# Nanobody variants against a Sphingobacterium ABM domain-containing protein

Target, an ABM domain-containing protein from Sphingobacterium: MDKTVKAYLQITLRINAADKGAASSVYDKFQASFLDQIKGAISAELLIGEEYIQLLHGFETAEDAKAFLSTELYNNSVLVALKPLILDNPEIRIFNVA

Starting nanobody (VHH): QVQLVESGGGLVQPGGSLRLSCAASGFSISFPLVYTLGWFRQAPGQGLEAVAAIFVKVGSIYYADSVKGRFTISRDNSKNTLYLQMNSLRAEDTAVYYCAALAELPGIPFTYYQYWGQGTLVTVSS

In silico complex, binder last:
Amino acid sequence: MDKTVKAYLQITLRINAADKGAASSVYDKFQASFLDQIKGAISAELLIGEEYIQLLHGFETAEDAKAFLSTELYNNSVLVALKPLILDNPEIRIFNVA
Amino acid sequence: QVQLVESGGGLVQPGGSLRLSCAASGFSISFPLVYTLGWFRQAPGQGLEAVAAIFVKVGSIYYADSVKGRFTISRDNSKNTLYLQMNSLRAEDTAVYYCAALAELPGIPFTYYQYWGQGTLVTVSS
């Protein structure tokens, strides 16, 4: 199956530098489930910056990206695992690939 | 300026009931920009768990297996408030309860913000 990313969902989290390892460990637990279970999921990456991290999820469509936010995987696993680590409420953006 | 404030927690005996409220300010929970309204909880020494949610865009309601038939999530748009009715409470329901909302920001399409309240403690004890 030849799939191309047409949309990205980006979740940006401000966290303490000391918590970056814990965030990476949490993300490792969910990455495979995302790629296996989520409709339209193509890619999943954790991006580590100086003052924040980003979860970057590639999808076949922007509609699939929006639908992911209403799934049990996002709400019961990803969101609940990251909540204790964040300093501010996360920002979520969806981008279309030109 | 967006805030979610929980109230209604307290000490209750097993078998009792409590109604939690989550008052929203800075946005309307009835606007089409709202995607998810939910309740989460964290017991002492445990991880956070999703308890109940309204997935507004798809029109469905989620309950954790541990609370089905005992808890009811609802909202009152005129009061801009989300509720969790908790009946037949058990010791294992003891936790800090958080309300949460996922909403698209007005005027900034394709941008969503996950809001959390500060929590209200529910203790179920003899």

The site on the target combined a helical face, running from Lys66 to Lys83, with a segment from Asn89 to Ile94 that ended in a strand. In the starting nanobody, CDR3 residues Phe110, Tyr112 and Gln114 made backbone hydrogen bonds with target Ile94, Ile92 and Pro90, respectively. CDR2 residues Phe55 and Tyr62 and several framework residues covered the helical face.

The structures and binding effects described here, however plausible, were computed and not measured. Numbering is sequential along each chain and follows no antibody scheme. Each variant was compared with its parent, the best design up to that point.

1. The Y115T variant seemed, by prediction, to bind about as strongly as the parent. Binder Tyr115 in CDR3 only grazed target Asn89, and threonine did the same, so the ring probably contributed little. Binder Thr111 and Tyr113 lost their packing against target Glu91 at no evident cost. The mutation was not kept.

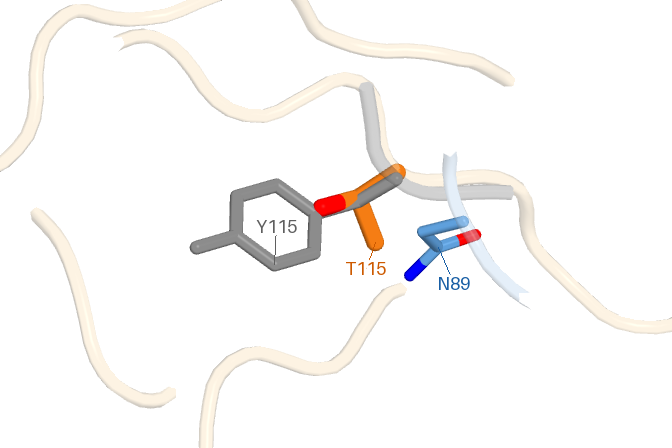
Y115T is shown beside target Asn89, with the old side chain in gray, the new one in orange and the target in blue. Here and below, any dashes link polar atoms that lie close in one sampled model; the text counts only contacts that most of the models share.

2. When T36E+F55I was introduced into the parent, predicted binding was weakened. Binder Thr36 in CDR1 had lightly touched target Leu69, Ser70 and Asn75, while Phe55 lay against the last two. The variant could not be placed reliably on the target. A carboxylate in a confined spot or the loss of a flat ring could have been responsible, but the two were not separated.

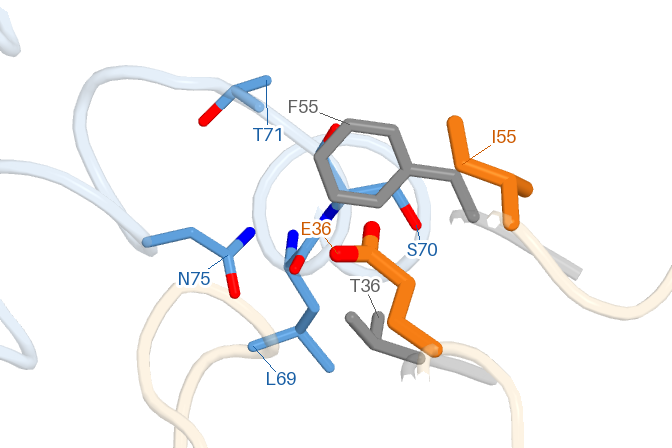
T36E+F55I is overlaid on the parent's pose near target Leu69, Ser70, Thr71 and Asn75.

3. Predicted affinity for Y113K+Q114V was compromised. In CDR3, Tyr113 had rested on target Glu91, and Gln114 on target Leu79 and Pro90. Lysine might have been expected to pair with the glutamate, but no dependable binding geometry emerged to support this, and neither mutation could be blamed individually.

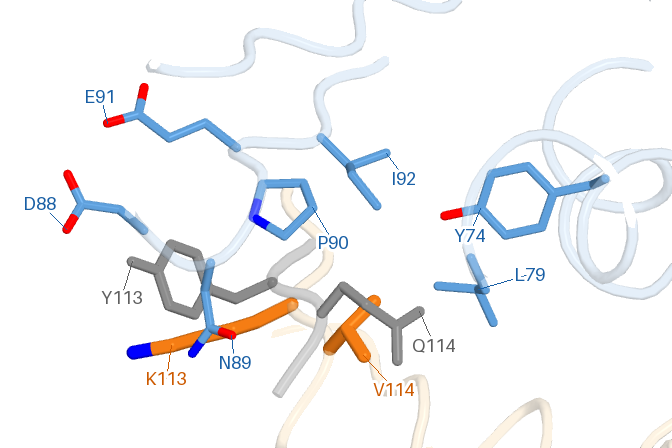
Y113K+Q114V is shown with target residues including Leu79, Pro90 and Glu91.

4. The F110S+Y115R variant appeared in the calculation to bind about as well as the parent. Binder Ser110 kept the backbone hydrogen bond with target Ile94 and packed against that residue, whereas the phenylalanine had leaned on target Lys66. Binder Arg115 merely brushed target Asn89, and Thr111 lost contact with target Glu91. Both rings looked dispensable, although opposing effects could have cancelled. The parent was retained.

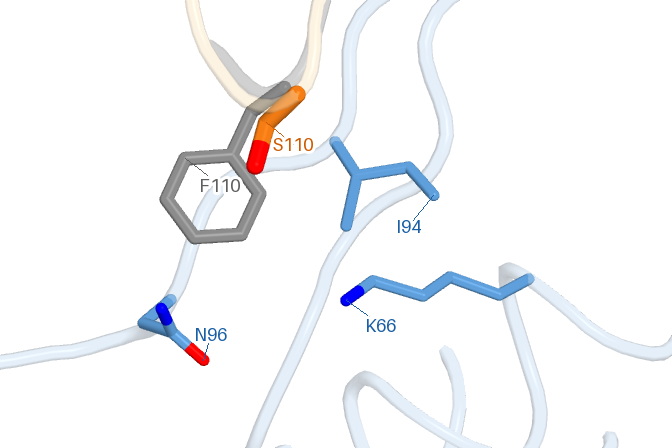
F110S is shown with target Lys66, Ile94 and Asn96.

5. With F110G introduced, predicted binding was improved. Binder Gly110 gave up the packing on target Lys66 but preserved the backbone hydrogen bond with target Ile94. It added no contact of its own to explain the gain. Glycine can adopt backbone angles that are unfavorable for other residues, which may have let CDR3 settle against the target strand with less strain. This variant became the parent.

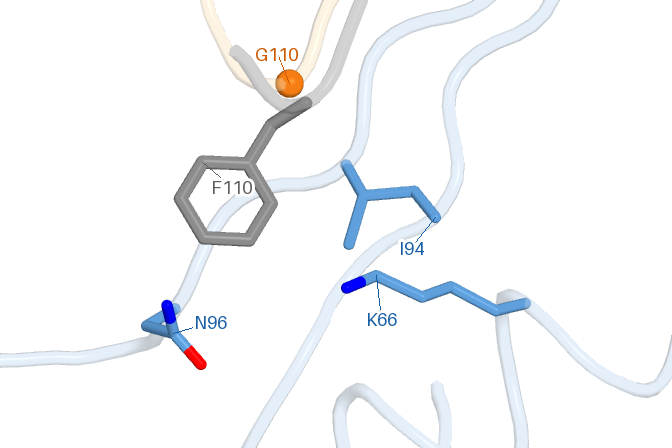
F110G is shown with target Lys66, Ile94 and Asn96.

6. Computed affinity for Y115H was reduced. Binder Tyr115 had made only glancing contact with target Asn89, yet the histidine variant had no well-defined placement. That contact did not explain the loss, particularly as threonine had been tolerated here in the starting design.

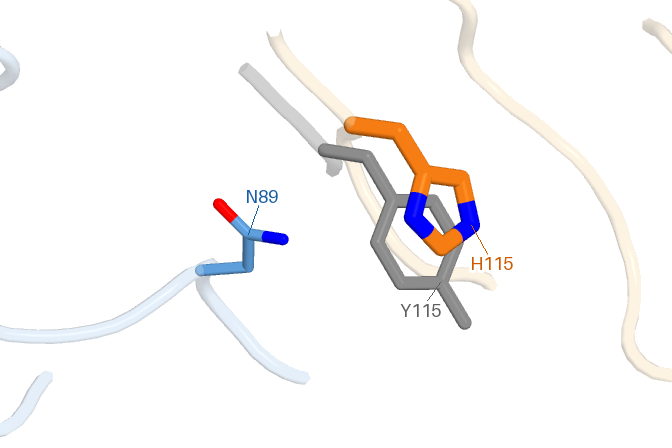
Y115H is shown beside target Asn89.

7. The G110Q+T111E variant was predicted to bind far less strongly than the parent. Binder Gly110 had paired with the backbone of target Ile94, while Thr111 packed against target Glu91 and Arg93 and hydrogen-bonded to the arginine. The new complex was too uncertain to interpret. Lost backbone freedom was one possible cause, and repulsion between the new glutamate and target Glu91 was another.

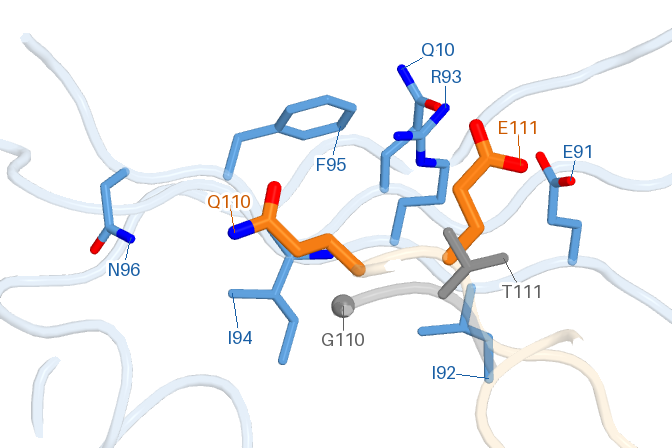
G110Q+T111E is overlaid on the parent's pose beside target residues including Glu91, Arg93 and Ile94.

8. When G110A was introduced alone, modelled binding was greatly weakened. One added methyl group at the binder residue paired with target Ile94 left the nanobody without a reliable placement. This suggested that the parent depended on a conformation suited to glycine. Size alone was an incomplete explanation, since phenylalanine and serine had both supported the same backbone bond.

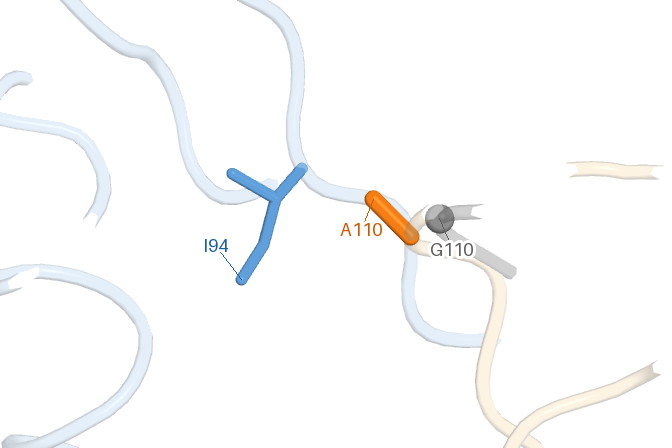
G110A is shown beside target Ile94.

9. Predicted affinity for Y112F was improved. In the parent, binder Tyr112 packed against target Ile92 and Ile94 and shared a backbone hydrogen bond with Ile92. Phenylalanine kept these contacts and also reached target Lys66 and Leu69. Without its hydroxyl, the ring probably sat better on this largely nonpolar surface between helix and strand. The gain came even though binder Thr111 and Tyr113 lost their contacts with target Glu91. Y112F was carried forward with F110G.

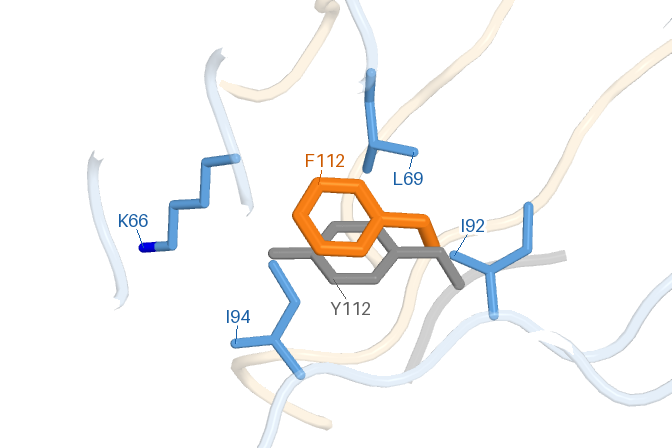
Y112F is shown among target Lys66, Leu69, Ile92 and Ile94.

10. The Y62R+T111I variant seemed, as modelled, to bind much less strongly than the parent. Binder Tyr62 had lain across target Glu72 and Asn76, and Thr111 against target Arg93. No trustworthy pose was obtained, despite the prospect of a salt bridge to Glu72. Removing the CDR2 ring, placing a nonpolar side chain beside the target arginine, or both may have done the damage.

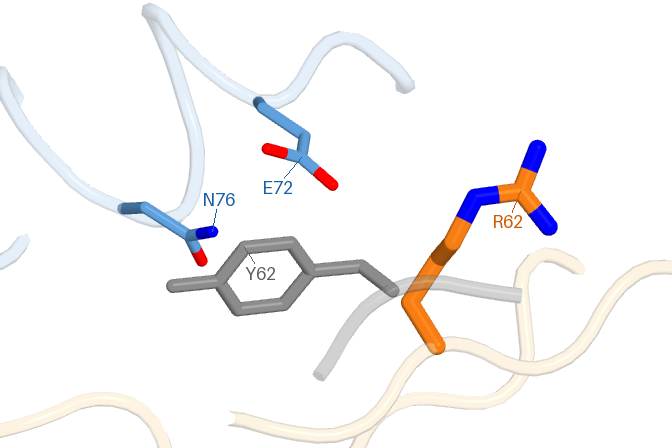
Y62R is shown with target Glu72 and Asn76.

11. Introducing Y35W left predicted binding essentially unchanged. Either ring at this CDR1 position packed against target Lys66, but tryptophan lost a backbone hydrogen bond to target Ser70. Elsewhere, binder Tyr113 and Gln114 gained packing on target Glu91 and Pro90, respectively, which may have compensated. Tyr35 was retained.

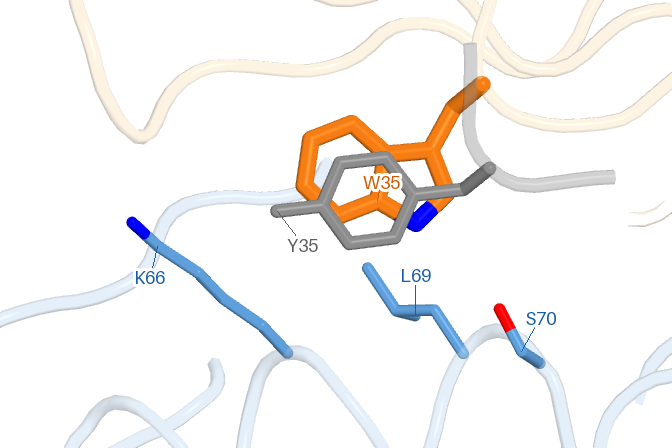
Y35W is shown with target Lys66, Leu69 and Ser70.

12. Computed affinity for F55Y was about unaltered. Binder Phe55 in this parent covered target Ser70, Thr71, Glu72 and Asn75, whereas tyrosine packed only against Ser70. The narrower footprint carried no clear penalty, suggesting that an aromatic ring could serve here without making every one of those contacts. The mutation was not kept.

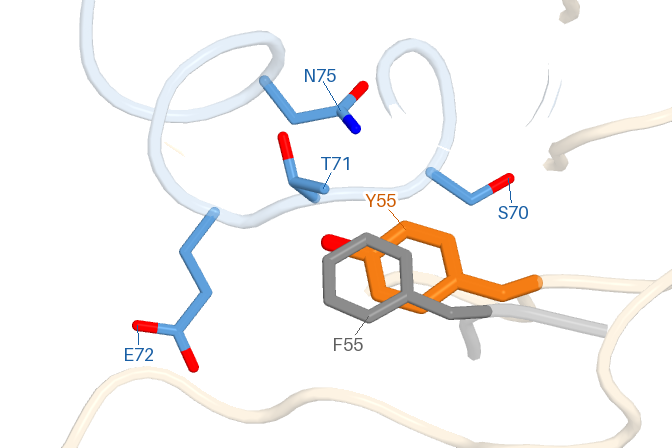
F55Y is shown with target Ser70, Thr71, Glu72 and Asn75.

13. The F55M+G110I variant was expected to bind far more weakly than the parent. It replaced both the binder ring lying over target Ser70 and its neighbors and the glycine paired with target Ile94, and its position on the target was unresolved. Given the alanine result, a branched residue at position 110 was a plausible cause, but the effect of methionine remained unknown.

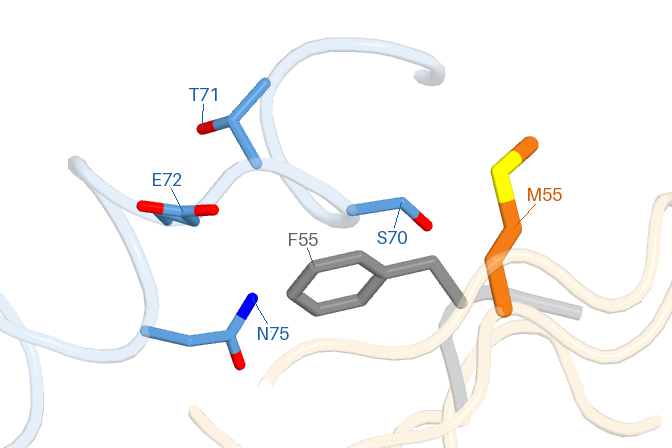
F55M is overlaid on the parent's pose near target Ser70, Thr71, Glu72 and Asn75.

14. When K57R+Y113R was introduced, predicted binding was improved. Lys57 in CDR2 had no persistent target contact, while arginine just reached target Ser70. In CDR3, Arg113 kept the tyrosine's packing on target Asn89 but lost its hydrogen bond. These contacts did not account for the gain. Extra positive charge may have suited a site bearing acidic residues, though neither mutation was tested alone. Both entered the parent.

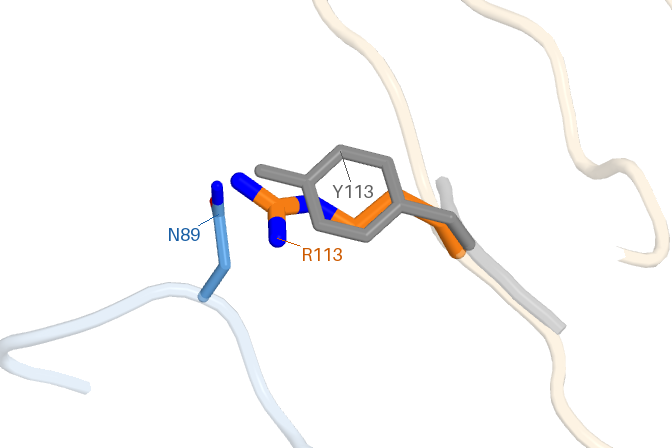
Y113R is shown beside target Asn89.

15. Predicted affinity for E104D was severely compromised. Glu104 in CDR3 had only skimmed target Lys66, and the variant could not be positioned with confidence. Aspartate kept the charge but was one methylene shorter. So marginal a contact hardly explained the loss, which may instead have reflected a change in loop shape.

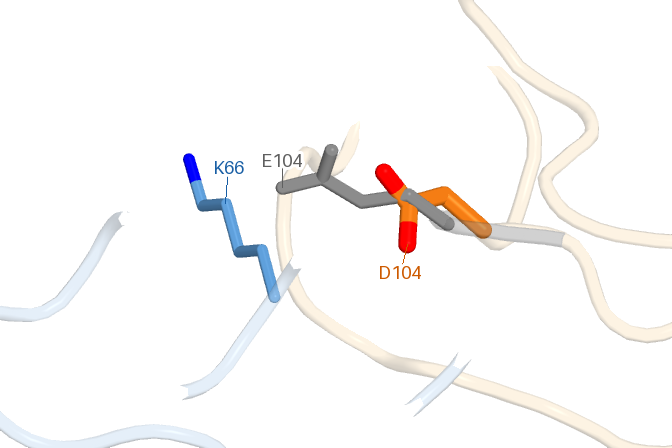
E104D is overlaid on the parent's pose near target Lys66.

16. The F31S variant appeared, by prediction, to bind about as strongly as the parent. Neither residue at this CDR1 position made lasting contact with the target, consistent with its tolerance of a large chemical change. Binder Tyr62 gained a hydrogen bond to target Asn76 without evident benefit, and the parent was retained.

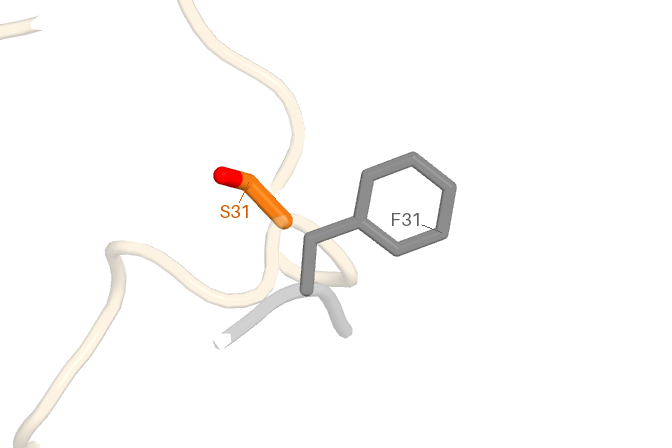
F31S is shown with no target residue close enough to be drawn.

17. With F55Y+Q114Y introduced, computed binding was greatly weakened. Binder Tyr55 again packed only on target Ser70. Where binder Gln114 had rested on target Leu79, tyrosine also packed against target Tyr74 and Ile92, hydrogen-bonded to Tyr74 and Asn75, and made a backbone hydrogen bond to Asn89. Because F55Y had been neutral in an earlier parent, suspicion fell on Q114Y despite its added contacts.

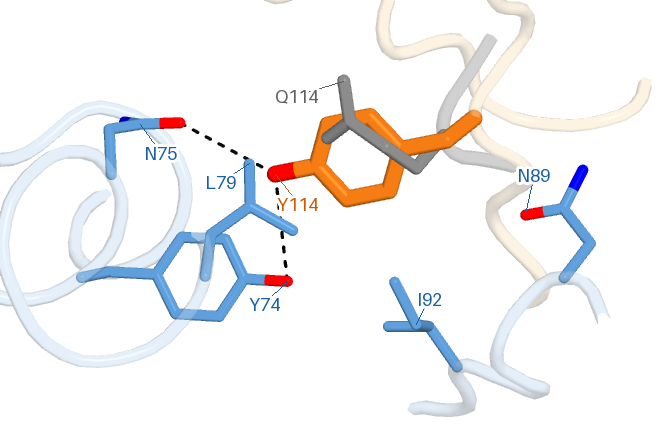
Q114Y is shown with target Tyr74, Asn75, Leu79, Asn89 and Ile92.

18. Modelled affinity for F55R+Y62L was sharply reduced. The two CDR2 rings had together covered target Ser70, Thr71, Glu72, Asn75 and Asn76. Binder Arg55 now scarcely reached Ser70, and Leu62 only grazed Glu72. Flat aromatic faces probably fitted this polar surface better than flexible or branched side chains, although the loss could not be divided between the mutations.

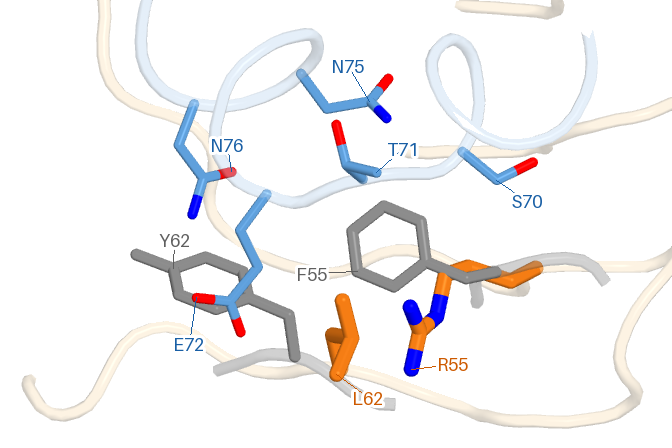
F55R+Y62L is shown with target Ser70, Thr71, Glu72, Asn75 and Asn76.

19. The Q114Y variant was predicted to bind far less strongly than the parent. Binder Tyr114 kept the glutamine's contact with target Leu79 and added packing on target Tyr74, Pro90 and Ile92, a hydrogen bond to Tyr74 and a backbone hydrogen bond to Asn89. This mutation alone was therefore enough for a large loss, which its contacts did not explain. Accommodating the bulky ring may have strained CDR3 or its fit to the target.

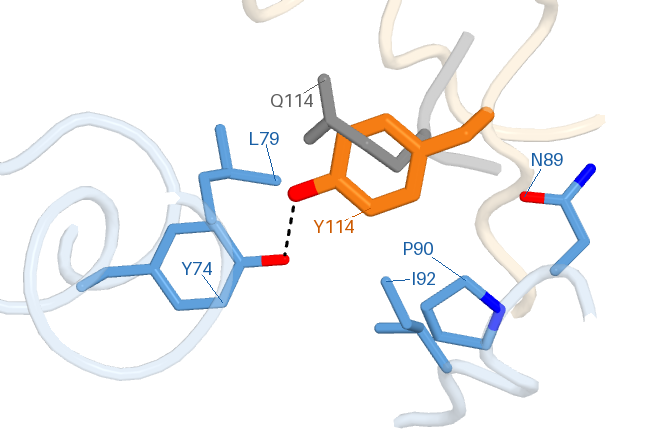
Q114Y is shown with target Tyr74, Leu79, Asn89, Pro90 and Ile92.

The best design overall carried K57R+F110G+Y112F+Y113R. Its predicted binding was far better than that of the starting nanobody, and its interface was modelled with moderate confidence.

Final nanobody: QVQLVESGGGLVQPGGSLRLSCAASGFSISFPLVYTLGWFRQAPGQGLEAVAAIFVRVGSIYYADSVKGRFTISRDNSKNTLYLQMNSLRAEDTAVYYCAALAELPGIPGTFRQYWGQGTLVTVSS

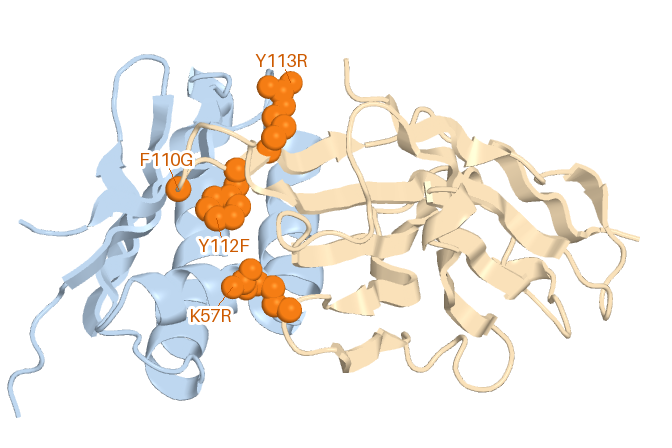
The final complex is shown with the target in pale blue, the binder in pale orange and the side chains that differ from the start as orange spheres.

The predictions favored a binder whose CDR3 paired with the target strand, through backbone hydrogen bonds from positions 110 and 112 to target Ile94 and Ile92. Glycine at 110 and phenylalanine at 112 were the clearest preferences, each supported by a single mutation. Arginines at binder positions 57 and 113 were favored as a pair.

On the helical face, the preferred designs kept aromatic rings at binder positions 55 and 62, over the target surface from Ser70 to Asn76, and either tyrosine or tryptophan at 35 served against target Lys66. Binder Phe40, Leu48 and Trp116 supplied nonpolar packing around target Leu79, Val80 and Lys83, while Ala50 met target Asn76 and Leu102 met target Leu69. None of these five binder residues was varied.

The predictions disfavored alanine at binder position 110, aspartate in place of Glu104, tyrosine in place of Gln114 and histidine at 115. Every variant that put a nonaromatic residue at 55 or 62 or replaced Thr111 also fared worse, though each carried two mutations. Overall, the models favored intact backbone pairing and well-seated rings, with glutamine at 114 preferred to a larger residue that touched more of the target.